Engineer: Two sequences set the scene. The first is the target, a pentapeptide repeat-containing protein from Gloeobacterales.
Target: MQQPLAFDVRAFAARFLAQPAPDRLRTLQQLGLSRYSLFLTQMALTPANIVVAARFLGNPDRVKFPDLRGVELAGLDLSGVNWIRGDLSSADLHHCKLIRADLLFVRFDRANLSGADLGGATLNETRWSGTLVDGCHFGTGHGLTAAQRYDLQARGGQFAKGDFANAQP
The second is the starting binder, a nanobody.
Starting binder: QVKLQESGGGLVQPGGSLRLSCASSVPLSSFVAFGWYRQAPGKQRELVAGILGKSFTVYADSVKGRFTISRDDAKNTVFLQMNSLTTEDTAVYYCNAYKMVGDKEENYWGQGTQVTVSS

Modelled complex:
């Protein structure tokens, strides 16, 4: 190869994900990406996560909304995360805590949210096509339309209060 | 336009040191990352050392502990300090600068500088 086609940001992403959270945080601060530190400092070093991290590290000035397509964050406590307008399509989020997360306009198409906890999250304008939600706790489902609520419940999603008012002593 | 000019290569004995320089015609802050790549005869070009932002560095396993990438923004120059050189380090070394313009990755390359490690 006379010239590489592109700088290999994946080498930086792999090294970033191999580092402890405090070191990652320093890098994010220097790049102006501190607003995404809650998940970027907790992401595991996996091939999928290298691709995801490279999206942030390779274009830090242009990251307006998180592109987390295919990210693997299963089991993490990401409560309070701000993912407004984020793309979580095909993400593995099973058993994540997303308590009180701001998920306005988030795309969860084909994501796995089985067993996740979204209690208190803001869910206005979210997309759920093909999303796995068995055992997912939605709390009161703030921001979901009635049609979305019934659809997610039919897929095994769990809702507090409004769903239990008549049935649970 | 962006121009990168390498210097500092040459012939050196095993165990010796060289310092490569990559002068940029524009401020280094215009870029996201810089890299030194090398290409030995018959081999593919490989990343040797990289720096993302001001201080986040990566190194190839073969050079870790012997090579140091650095940047001097006042001089618009990226450096590669190469210590404890071996014949396996013989290659053409290329400077790269990387940034995004819109959705498009832009890479800028120098012409390369020859490093020859021979007794």
């Amino acid at each position: 190869m006379q010239q590489p086609l592109a700088f290999d940001v994946r080498a930086f992403a792999a090294r970033f994900l191999a580092q402890p959270a405090p070191d990652r945080l320093r890098t994010l601060q220097q790049l102006g990406l501190s607003r995404y530190s809650l998940f970027l400092t907790q992401m595991a070093l996996t091939p999928a996560n290298i691709v995801v991290a490279a999206r942030f590290l390779g274009n830090p000035d242009r990251v307006k909304f998180p592109d987390l397509r295919g990210v693997e964050l299963a089991g993490l406590d990401l409560s309070g995360v701000n993912w407004i307008r984020g793309d979580l399509s095909s993400a593995d989020l099973h058993h994540c805590k997303l308590i009180r997360a701001d998920l306005l306009f988030v795309r969860f198409d084909r994501a796995n949210l089985s067993g996740a906890d979204l209690g208190g999250a803001t869910l206005n304008e979210t997309r759920w096509s093909g999303t796995l939600v068995d055992g997912c706790h939605f709390g009161t489902g703030h921001g979901l339309t009635a049609a979305q609520r019934y659809d997610l419940q039919a897929r095994g999603g769990q809702f507090a209060k409004g769903d239990f008012a008549n049935a649970q002593p | 336009q962006v121009k990168l000019q390498e210097s500092g290569g040459g012939l050196v004995q095993p165990g010796g040191s060289l310092r490569l320089s990559c002068a940029s015609s524009v401020p280094l802050s215009s870029f996201v990352a810089f890299g030194w790549y090398r290409q030995a005869p018959g081999k593919q070009r490989e990343l040797v050392a990289g720096i993302l932002g001001k201080s986040f560095t990566v190194y190839a396993d073969s050079v870790k502990g012997r090579f140091t990438i650095s940047r001097d923004d006042a001089k618009n120059t990226v450096f590669l300090q190469m210590n404890s050189l071996t014949t396996e380090d013989t290659a053409v070394y290329y400077c790269n600068a990387y940034k995004m313009v819109g959705d498009k990755e832009e890479n800028y390359w120098g012409q390369g500088t020859q490093v020859t490690v021979s007794s």
Where do they meet, and how far can the answers be trusted?

Analyst: The structures and outcomes here all come from a structure prediction model, and no experiment has tested them. Residues are numbered sequentially along each chain, not by an antibody scheme. In the starting model, the binder covers a mostly greasy patch near the start of the target. CDR2 does much of the work: L52 sits against the target's F12, L31 and L57, while F56 nestles among its F12, R15, F16, Q19 and T27. In CDR3, Y98 lies against the target's F7, V9 and G58 and hydrogen-bonds to the backbone of G58. CDR1 adds V32 against the target's P60 and A33 against its F7 and F12.

Engineer: Round 1 makes two changes in CDR2: G to K at position 50 and V to L at position 58. What is predicted?

Analyst: The variant is expected to be a much weaker binder, so the starting design stays the current lead. G50 only grazes the target's F12, while V58 rests on F12 and R15. With both changes, the model finds no placement it trusts, so the new contacts can't be read. Both new side chains are larger, and one is charged, which may suit a close, greasy contact poorly. The pair doesn't show which change matters more.

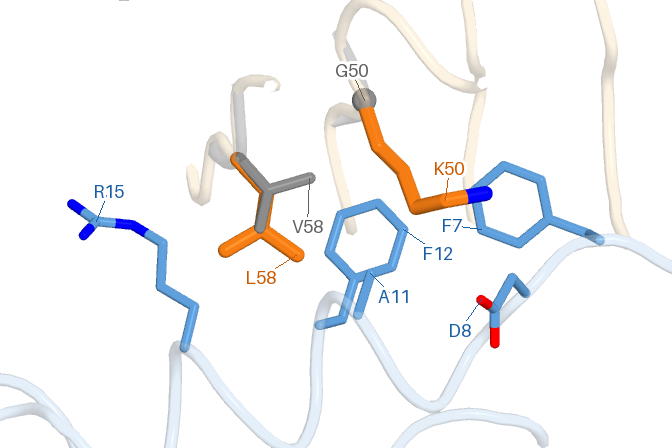
V to L at position 58 and G to K at position 50, laid onto the earlier design's pose, near the target's F7, D8, A11, F12 and R15; the old side chains are gray, the new ones orange and the target's residues blue. Here and below, any dashes link polar atoms that lie close in one sampled model; only those that persist from model to model count as bonds in the text.

Engineer: Round 2 changes V to R at position 32 in CDR1 and D to G at position 103 in CDR3. Does either loop gain from that?

Analyst: Computed binding goes up, and both changes carry forward into the current lead. V32 touches only the target's P60; R32 reaches both P60 and L31. D103 has no steady partner, and G103 makes slight contact with the target's N59. Elsewhere, the binder's Y37 gains a hydrogen bond to the backbone of the target's D8. A likely reason is arginine's longer side chain, which can cover more surface, but the gain belongs to the pair.

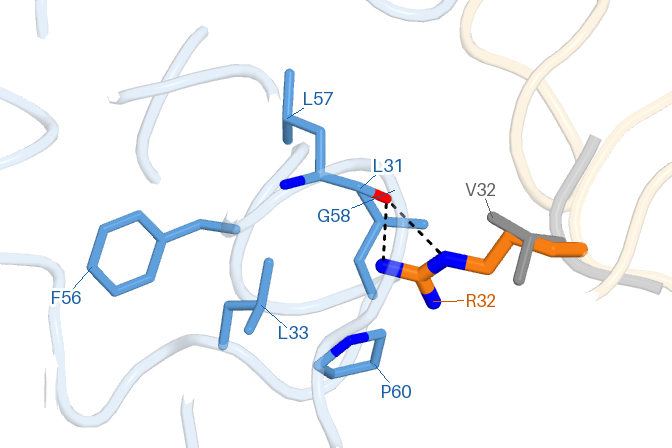
V to R at position 32, shown with the target's L31, L33, F56, L57, G58 and P60.

Engineer: Round 3 shortens two side chains: V to A at position 58 in CDR2, and M to V at position 100 in CDR3. How does it compare with the current lead?

Analyst: It is expected to be a stronger binder, and both changes are kept. V58 touches the target's A11, F12 and R15, whereas A58 keeps only F12. V100 holds the same neighbor as M100, the target's N59. Around them, the binder's L47 gains contact with the target's D8, F56 with Q19, and the backbone of G103 hydrogen-bonds to N59. Y98 loses its contact with V9. Perhaps the smaller side chains let the surrounding loops settle closer, though the two changes aren't separated.

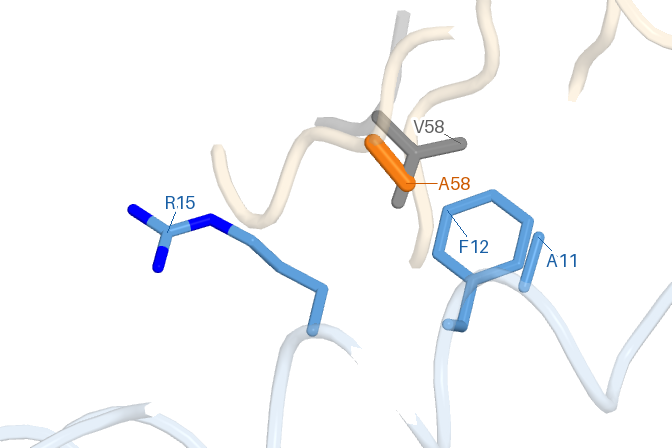
V to A at position 58, shown with the target's A11, F12 and R15.

Engineer: Round 4 puts I in place of F at position 56 in CDR2, and F in place of G at position 103 in CDR3. What happens?

Analyst: The double change is expected to hurt badly, and the current lead stands. F56 is surrounded by the target's F12, R15, F16, Q19 and T27, and the backbone of G103 hydrogen-bonds to N59, D61 and R62. The model can't place the variant reliably. Isoleucine is greasy but has no aromatic ring, and phenylalanine brings bulk where glycine has no side chain. Either could plausibly disturb the fit.

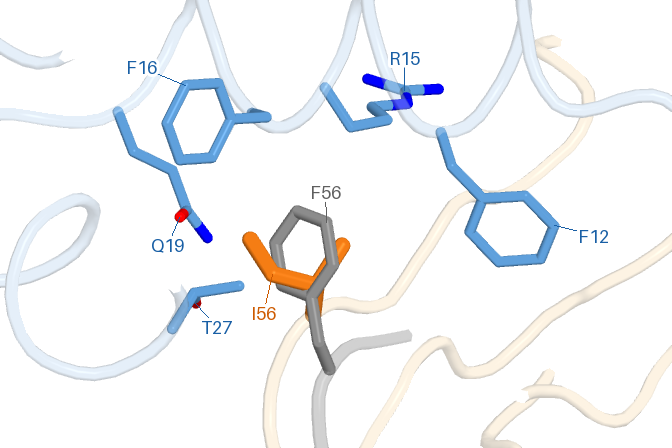
F to I at position 56, shown with the target's F12, R15, F16, Q19 and T27.

Engineer: Round 5 stays in CDR2, with G to Y at position 50 and L to P at position 52. Is the loop tolerant of these?

Analyst: Computed binding goes down by a wide margin, so neither change is kept. G50 sits lightly by the target's F12, and L52 fills the space between F12, L31 and L57. No dependable arrangement emerges for the variant. Proline is rigid and has a shorter reach than leucine, and tyrosine adds a large ring where there was no side chain. Both are reasonable suspects, and the round can't choose between them.

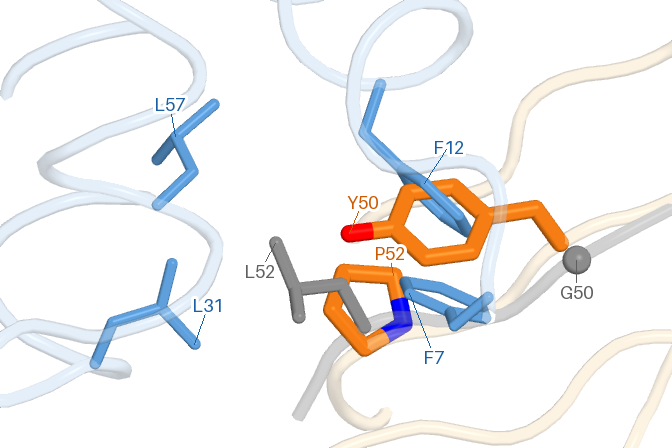
L to P at position 52 and G to Y at position 50, laid onto the earlier design's pose, near the target's F7, F12, L31 and L57.

Engineer: Round 6 changes R to P at position 32 in CDR1 and F to W at position 56 in CDR2. W is still aromatic, so does the design hold up?

Analyst: No, it is expected to be a far weaker binder, and the current lead is unchanged. R32 hydrogen-bonds to the backbone of the target's L57 and lies against P60. F56 has its five neighbors: F12, R15, F16, Q19 and T27. The variant's interface is too uncertain to read. Proline can't supply arginine's side-chain hydrogen bond, and tryptophan is larger than phenylalanine, so the loss may come from either or both.

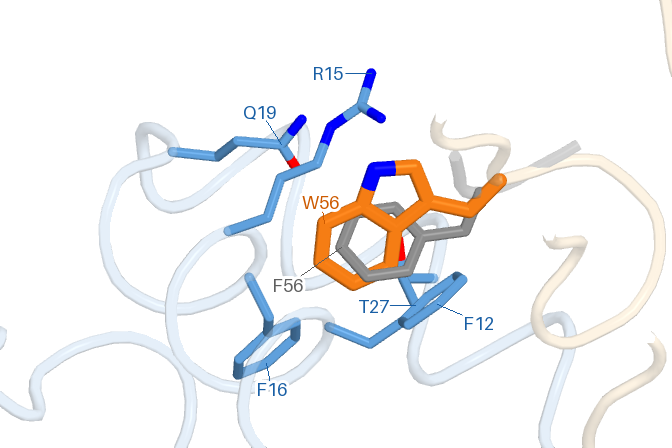
F to W at position 56, shown with the target's F12, R15, F16, Q19 and T27.

Engineer: Round 7 makes two modest changes in CDR3: N to S at position 96 and V to L at position 100. What do they do?

Analyst: Together they are expected to reduce affinity sharply, so both are dropped. Here the model does offer a readable interface. L100 still meets the target's N59, as V100 does, while N96's faint contact with F7 disappears in S96. Further away, Y37 loses its hydrogen bond to the backbone of D8, L47 loses D8 and F56 loses Q19. Those losses point the right way, but they don't fully explain so large a drop.

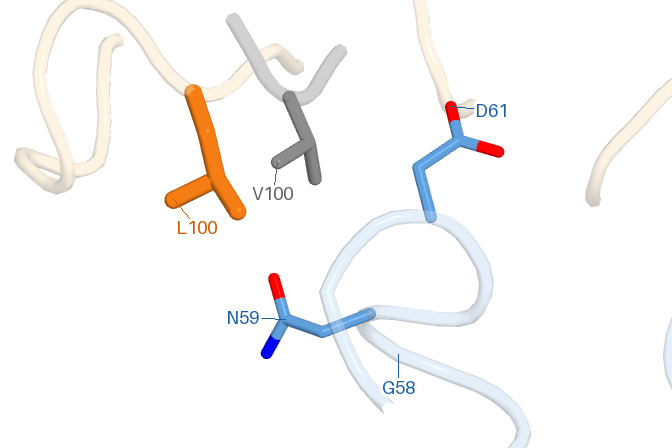
V to L at position 100, shown with the target's G58, N59 and D61.

Engineer: Round 8 pairs I to P at position 51 in CDR2 with V to T at position 100 in CDR3. Is it better or worse than the current lead?

Analyst: Much worse: the pair is expected to hurt, and the lead keeps I51 and V100. I51 has only a glancing contact with the target's F12, and V100 sits against N59. Neither replacement can be located with any certainty. With so little direct contact at position 51, proline's rigidity may matter more through the loop's shape than through a lost contact. Threonine is also more polar than valine, so its share remains open.

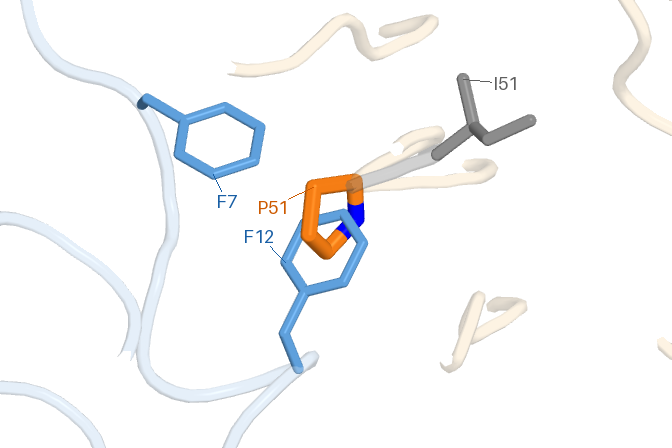
I to P at position 51, laid onto the earlier design's pose, near the target's F7 and F12.

Engineer: Round 9 places two aromatic residues side by side in CDR2: G to F at position 50 and I to F at position 51. Does the extra greasy surface pay off?

Analyst: It doesn't; computed binding goes down steeply and the current lead remains. G50 and I51 each make only slight contact with the target's F12. The model loses its grip on the interface once both are phenylalanine, so no new contacts can be credited. The likeliest reading is crowding, since both side chains grow where the existing fit is already close.

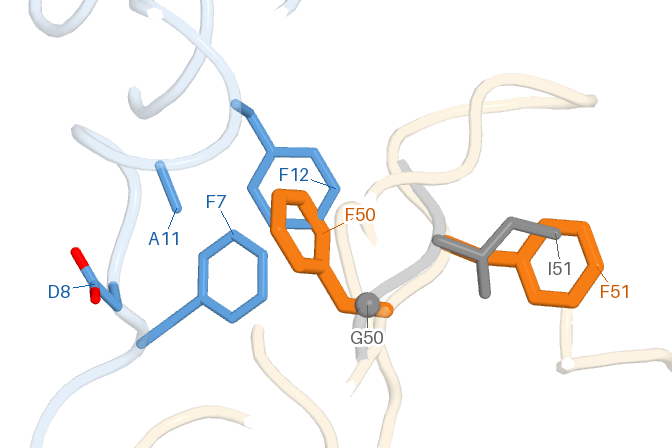
G to F at position 50 and I to F at position 51, laid onto the earlier design's pose, near the target's F7, D8, A11 and F12.

Engineer: Round 10 changes F to E at position 56 in CDR2 and G to S at position 103 in CDR3. The target's R15 is nearby, so could a negative charge help?

Analyst: The prediction says otherwise: this is expected to be a much weaker binder, and neither change is carried on. F56 touches R15, but also F12, F16, Q19 and T27. The backbone of G103 hydrogen-bonds to N59, D61 and R62. No trustworthy interface is found for the variant. Glutamate could attract R15, but it gives up the greasy ring that suits F12 and F16. Serine at 103 may contribute too.

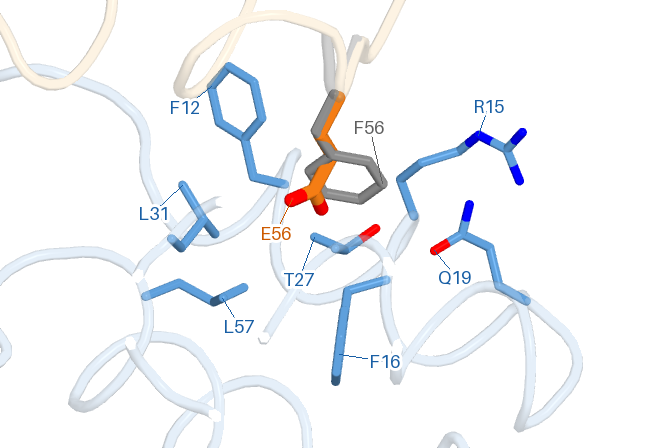
F to E at position 56, laid onto the earlier design's pose, near the target's F12, R15, F16, Q19, T27, L31 and L57.

Engineer: Round 11 tries F to Y at position 34 in CDR1 and F to R at position 56 in CDR2. How does that come out?

Analyst: It is expected to reduce affinity by a large amount, leaving the lead as it was. F34 lightly brushes the target's F7 and F12, while F56 holds its fuller set of neighbors, R15 among them. The variant's contacts can't be resolved. Arginine at 56 would put a positive charge near the positive R15 and lose the aromatic ring, a plausible source of trouble. The added hydroxyl at 34 isn't tested separately.

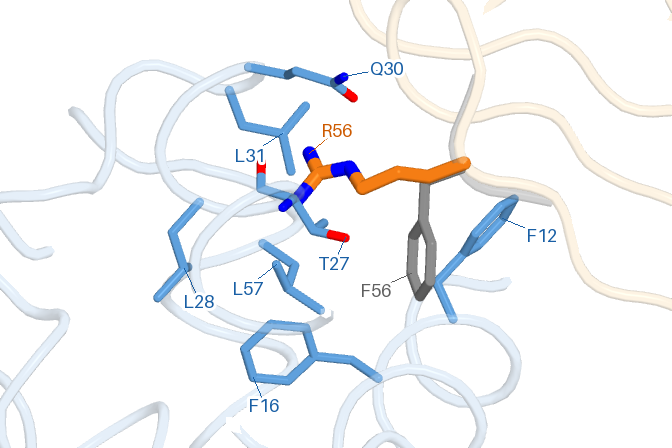
F to R at position 56, laid onto the earlier design's pose, near the target's F12, F16, T27, L28, Q30, L31 and L57.

Engineer: Round 12 changes A to V at position 33 in CDR1 and Y to A at position 98 in CDR3. What is the verdict?

Analyst: Computed binding goes down heavily, and both originals stay. A33 touches the target's F7. Y98 lies against F7 and G58 and hydrogen-bonds to the backbone of G58. With the changes in place, the model has no interface it can stand behind. Alanine lacks both tyrosine's ring and its hydroxyl, so it can't replace those contacts; valine's extra size at 33 might also matter.

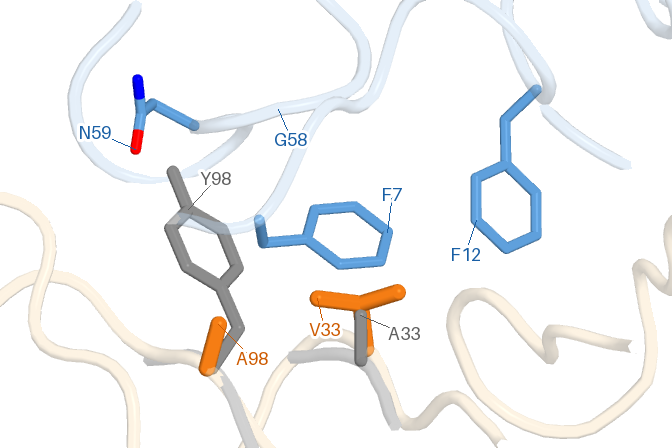
Y to A at position 98 and A to V at position 33, shown with the target's F7, F12, G58 and N59.

Engineer: Round 13 goes to two positions with light contacts: F to P at position 34 in CDR1 and N to G at position 96 in CDR3. Are they free to vary?

Analyst: Not in this combination, which is expected to be a far weaker binder; the lead doesn't move. F34 just reaches the target's F7 and F12, and N96 just reaches F7. The variant's pose is unreliable. Such small contacts don't account for the size of the loss. Proline restricts the backbone and glycine loosens it, so altered loop shape is a possible cause.

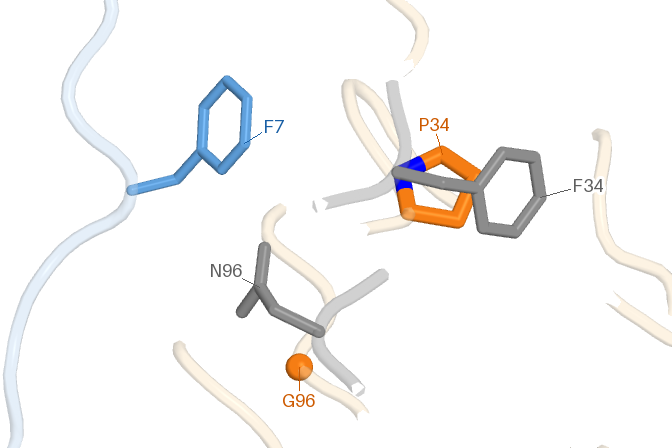
F to P at position 34 and N to G at position 96, shown with the target's F7.

Engineer: Round 14 changes A to G at position 33 in CDR1 and L to M at position 52 in CDR2. Where does that leave the current lead?

Analyst: It is replaced: the pair is expected to enhance affinity, and both changes carry forward. G33 keeps only a trace of A33's contact with the target's F7. M52 gives up L57 but gains F7, while holding F12 and L31. The binder's R32 also gains contact with L31, the backbone of S55 hydrogen-bonds to Q30, and W109 hydrogen-bonds to the backbone of L5. Methionine's long, flexible, greasy side chain may suit this patch, with glycine leaving more room, but the two effects aren't isolated.

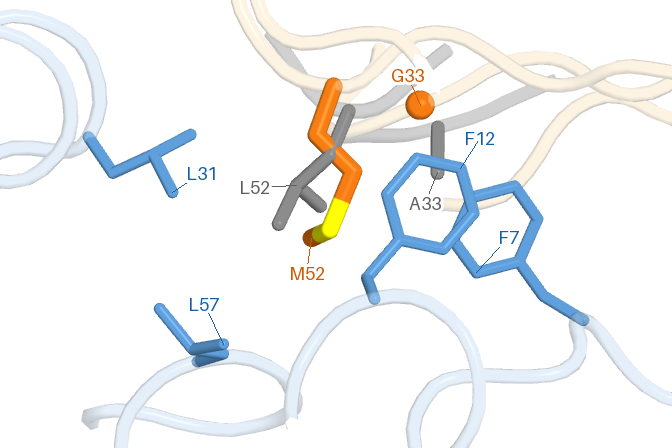
L to M at position 52 and A to G at position 33, shown with the target's F7, F12, L31 and L57.

Engineer: Round 15 changes R to G at position 32 in CDR1 and Y to R at position 98 in CDR3. What does the model make of it?

Analyst: It is expected to hurt severely, so the lead keeps R32 and Y98. R32 hydrogen-bonds to the backbone of the target's L31 and L57 and touches L31 and P60. Y98 meets F7, V9 and G58 and hydrogen-bonds to the backbone of G58. None of this can be traced dependably in the variant. Glycine has no side chain to do arginine's work, and arginine has no aromatic ring to do tyrosine's. Either loss could be costly.

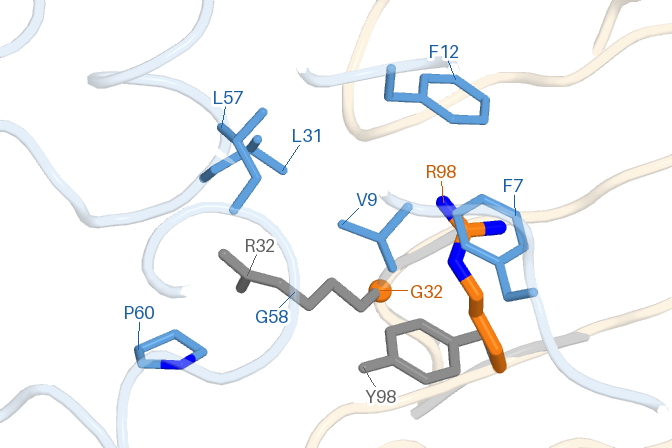
R to G at position 32 and Y to R at position 98, laid onto the earlier design's pose, near the target's F7, V9, F12, L31, L57, G58 and P60.

Engineer: Which design finishes ahead, then?

Analyst: The one from round 14. It combines R32, G33, M52, A58, V100 and G103, and is expected to be a much stronger binder than the starting design.
Final binder: QVKLQESGGGLVQPGGSLRLSCASSVPLSSFRGFGWYRQAPGKQRELVAGIMGKSFTAYADSVKGRFTISRDDAKNTVFLQMNSLTTEDTAVYYCNAYKVVGGKEENYWGQGTQVTVSS

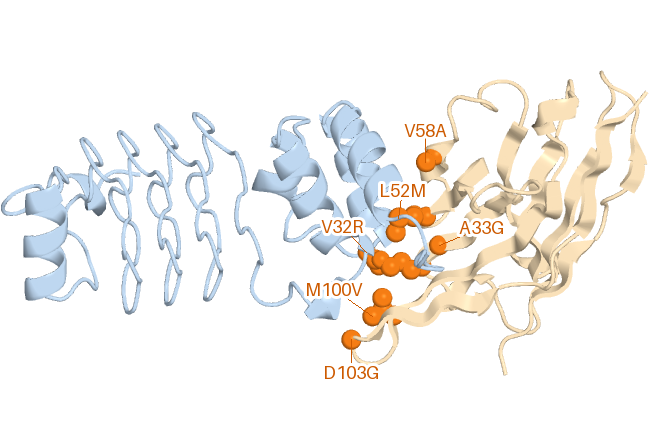
The whole final complex, with the target pale blue, the binder pale orange and the side chains that differ from the start shown as orange spheres.

Engineer: What does this target want from a binder?

Analyst: The predictions favor a greasy, closely fitted CDR2 flanked by a few well-placed hydrogen bonds. Position 56 favors phenylalanine among the target's F12, R15, F16, Q19 and T27: I, W, E and R all come with large predicted losses, though always beside a second change. Position 52 favors a flexible, greasy side chain that reaches F12 and L31; methionine appears in a gain, proline in a loss. Position 58 seems to prefer small alanine, and position 50 is best left as glycine, since K, Y and F all accompany steep drops.

In CDR1, arginine at 32 suits the target's L31, L57 and P60, and a small residue at 33 looks safer than valine. In CDR3, tyrosine at 98 offers both a ring for F7 and V9 and a hydrogen bond to G58's backbone. Glycine at 103 lets the backbone bond with N59, D61 and R62, while valine at 100 sits well against N59.

What to avoid is added bulk at 50, charge at 56 and proline at 32, 34, 51 or 52. Light contact isn't permission to change a residue either: rounds altering 34, 51 or 96 all fare badly. Because every round changes two positions, these remain leanings about single residues, and testing the changes one at a time would sharpen them.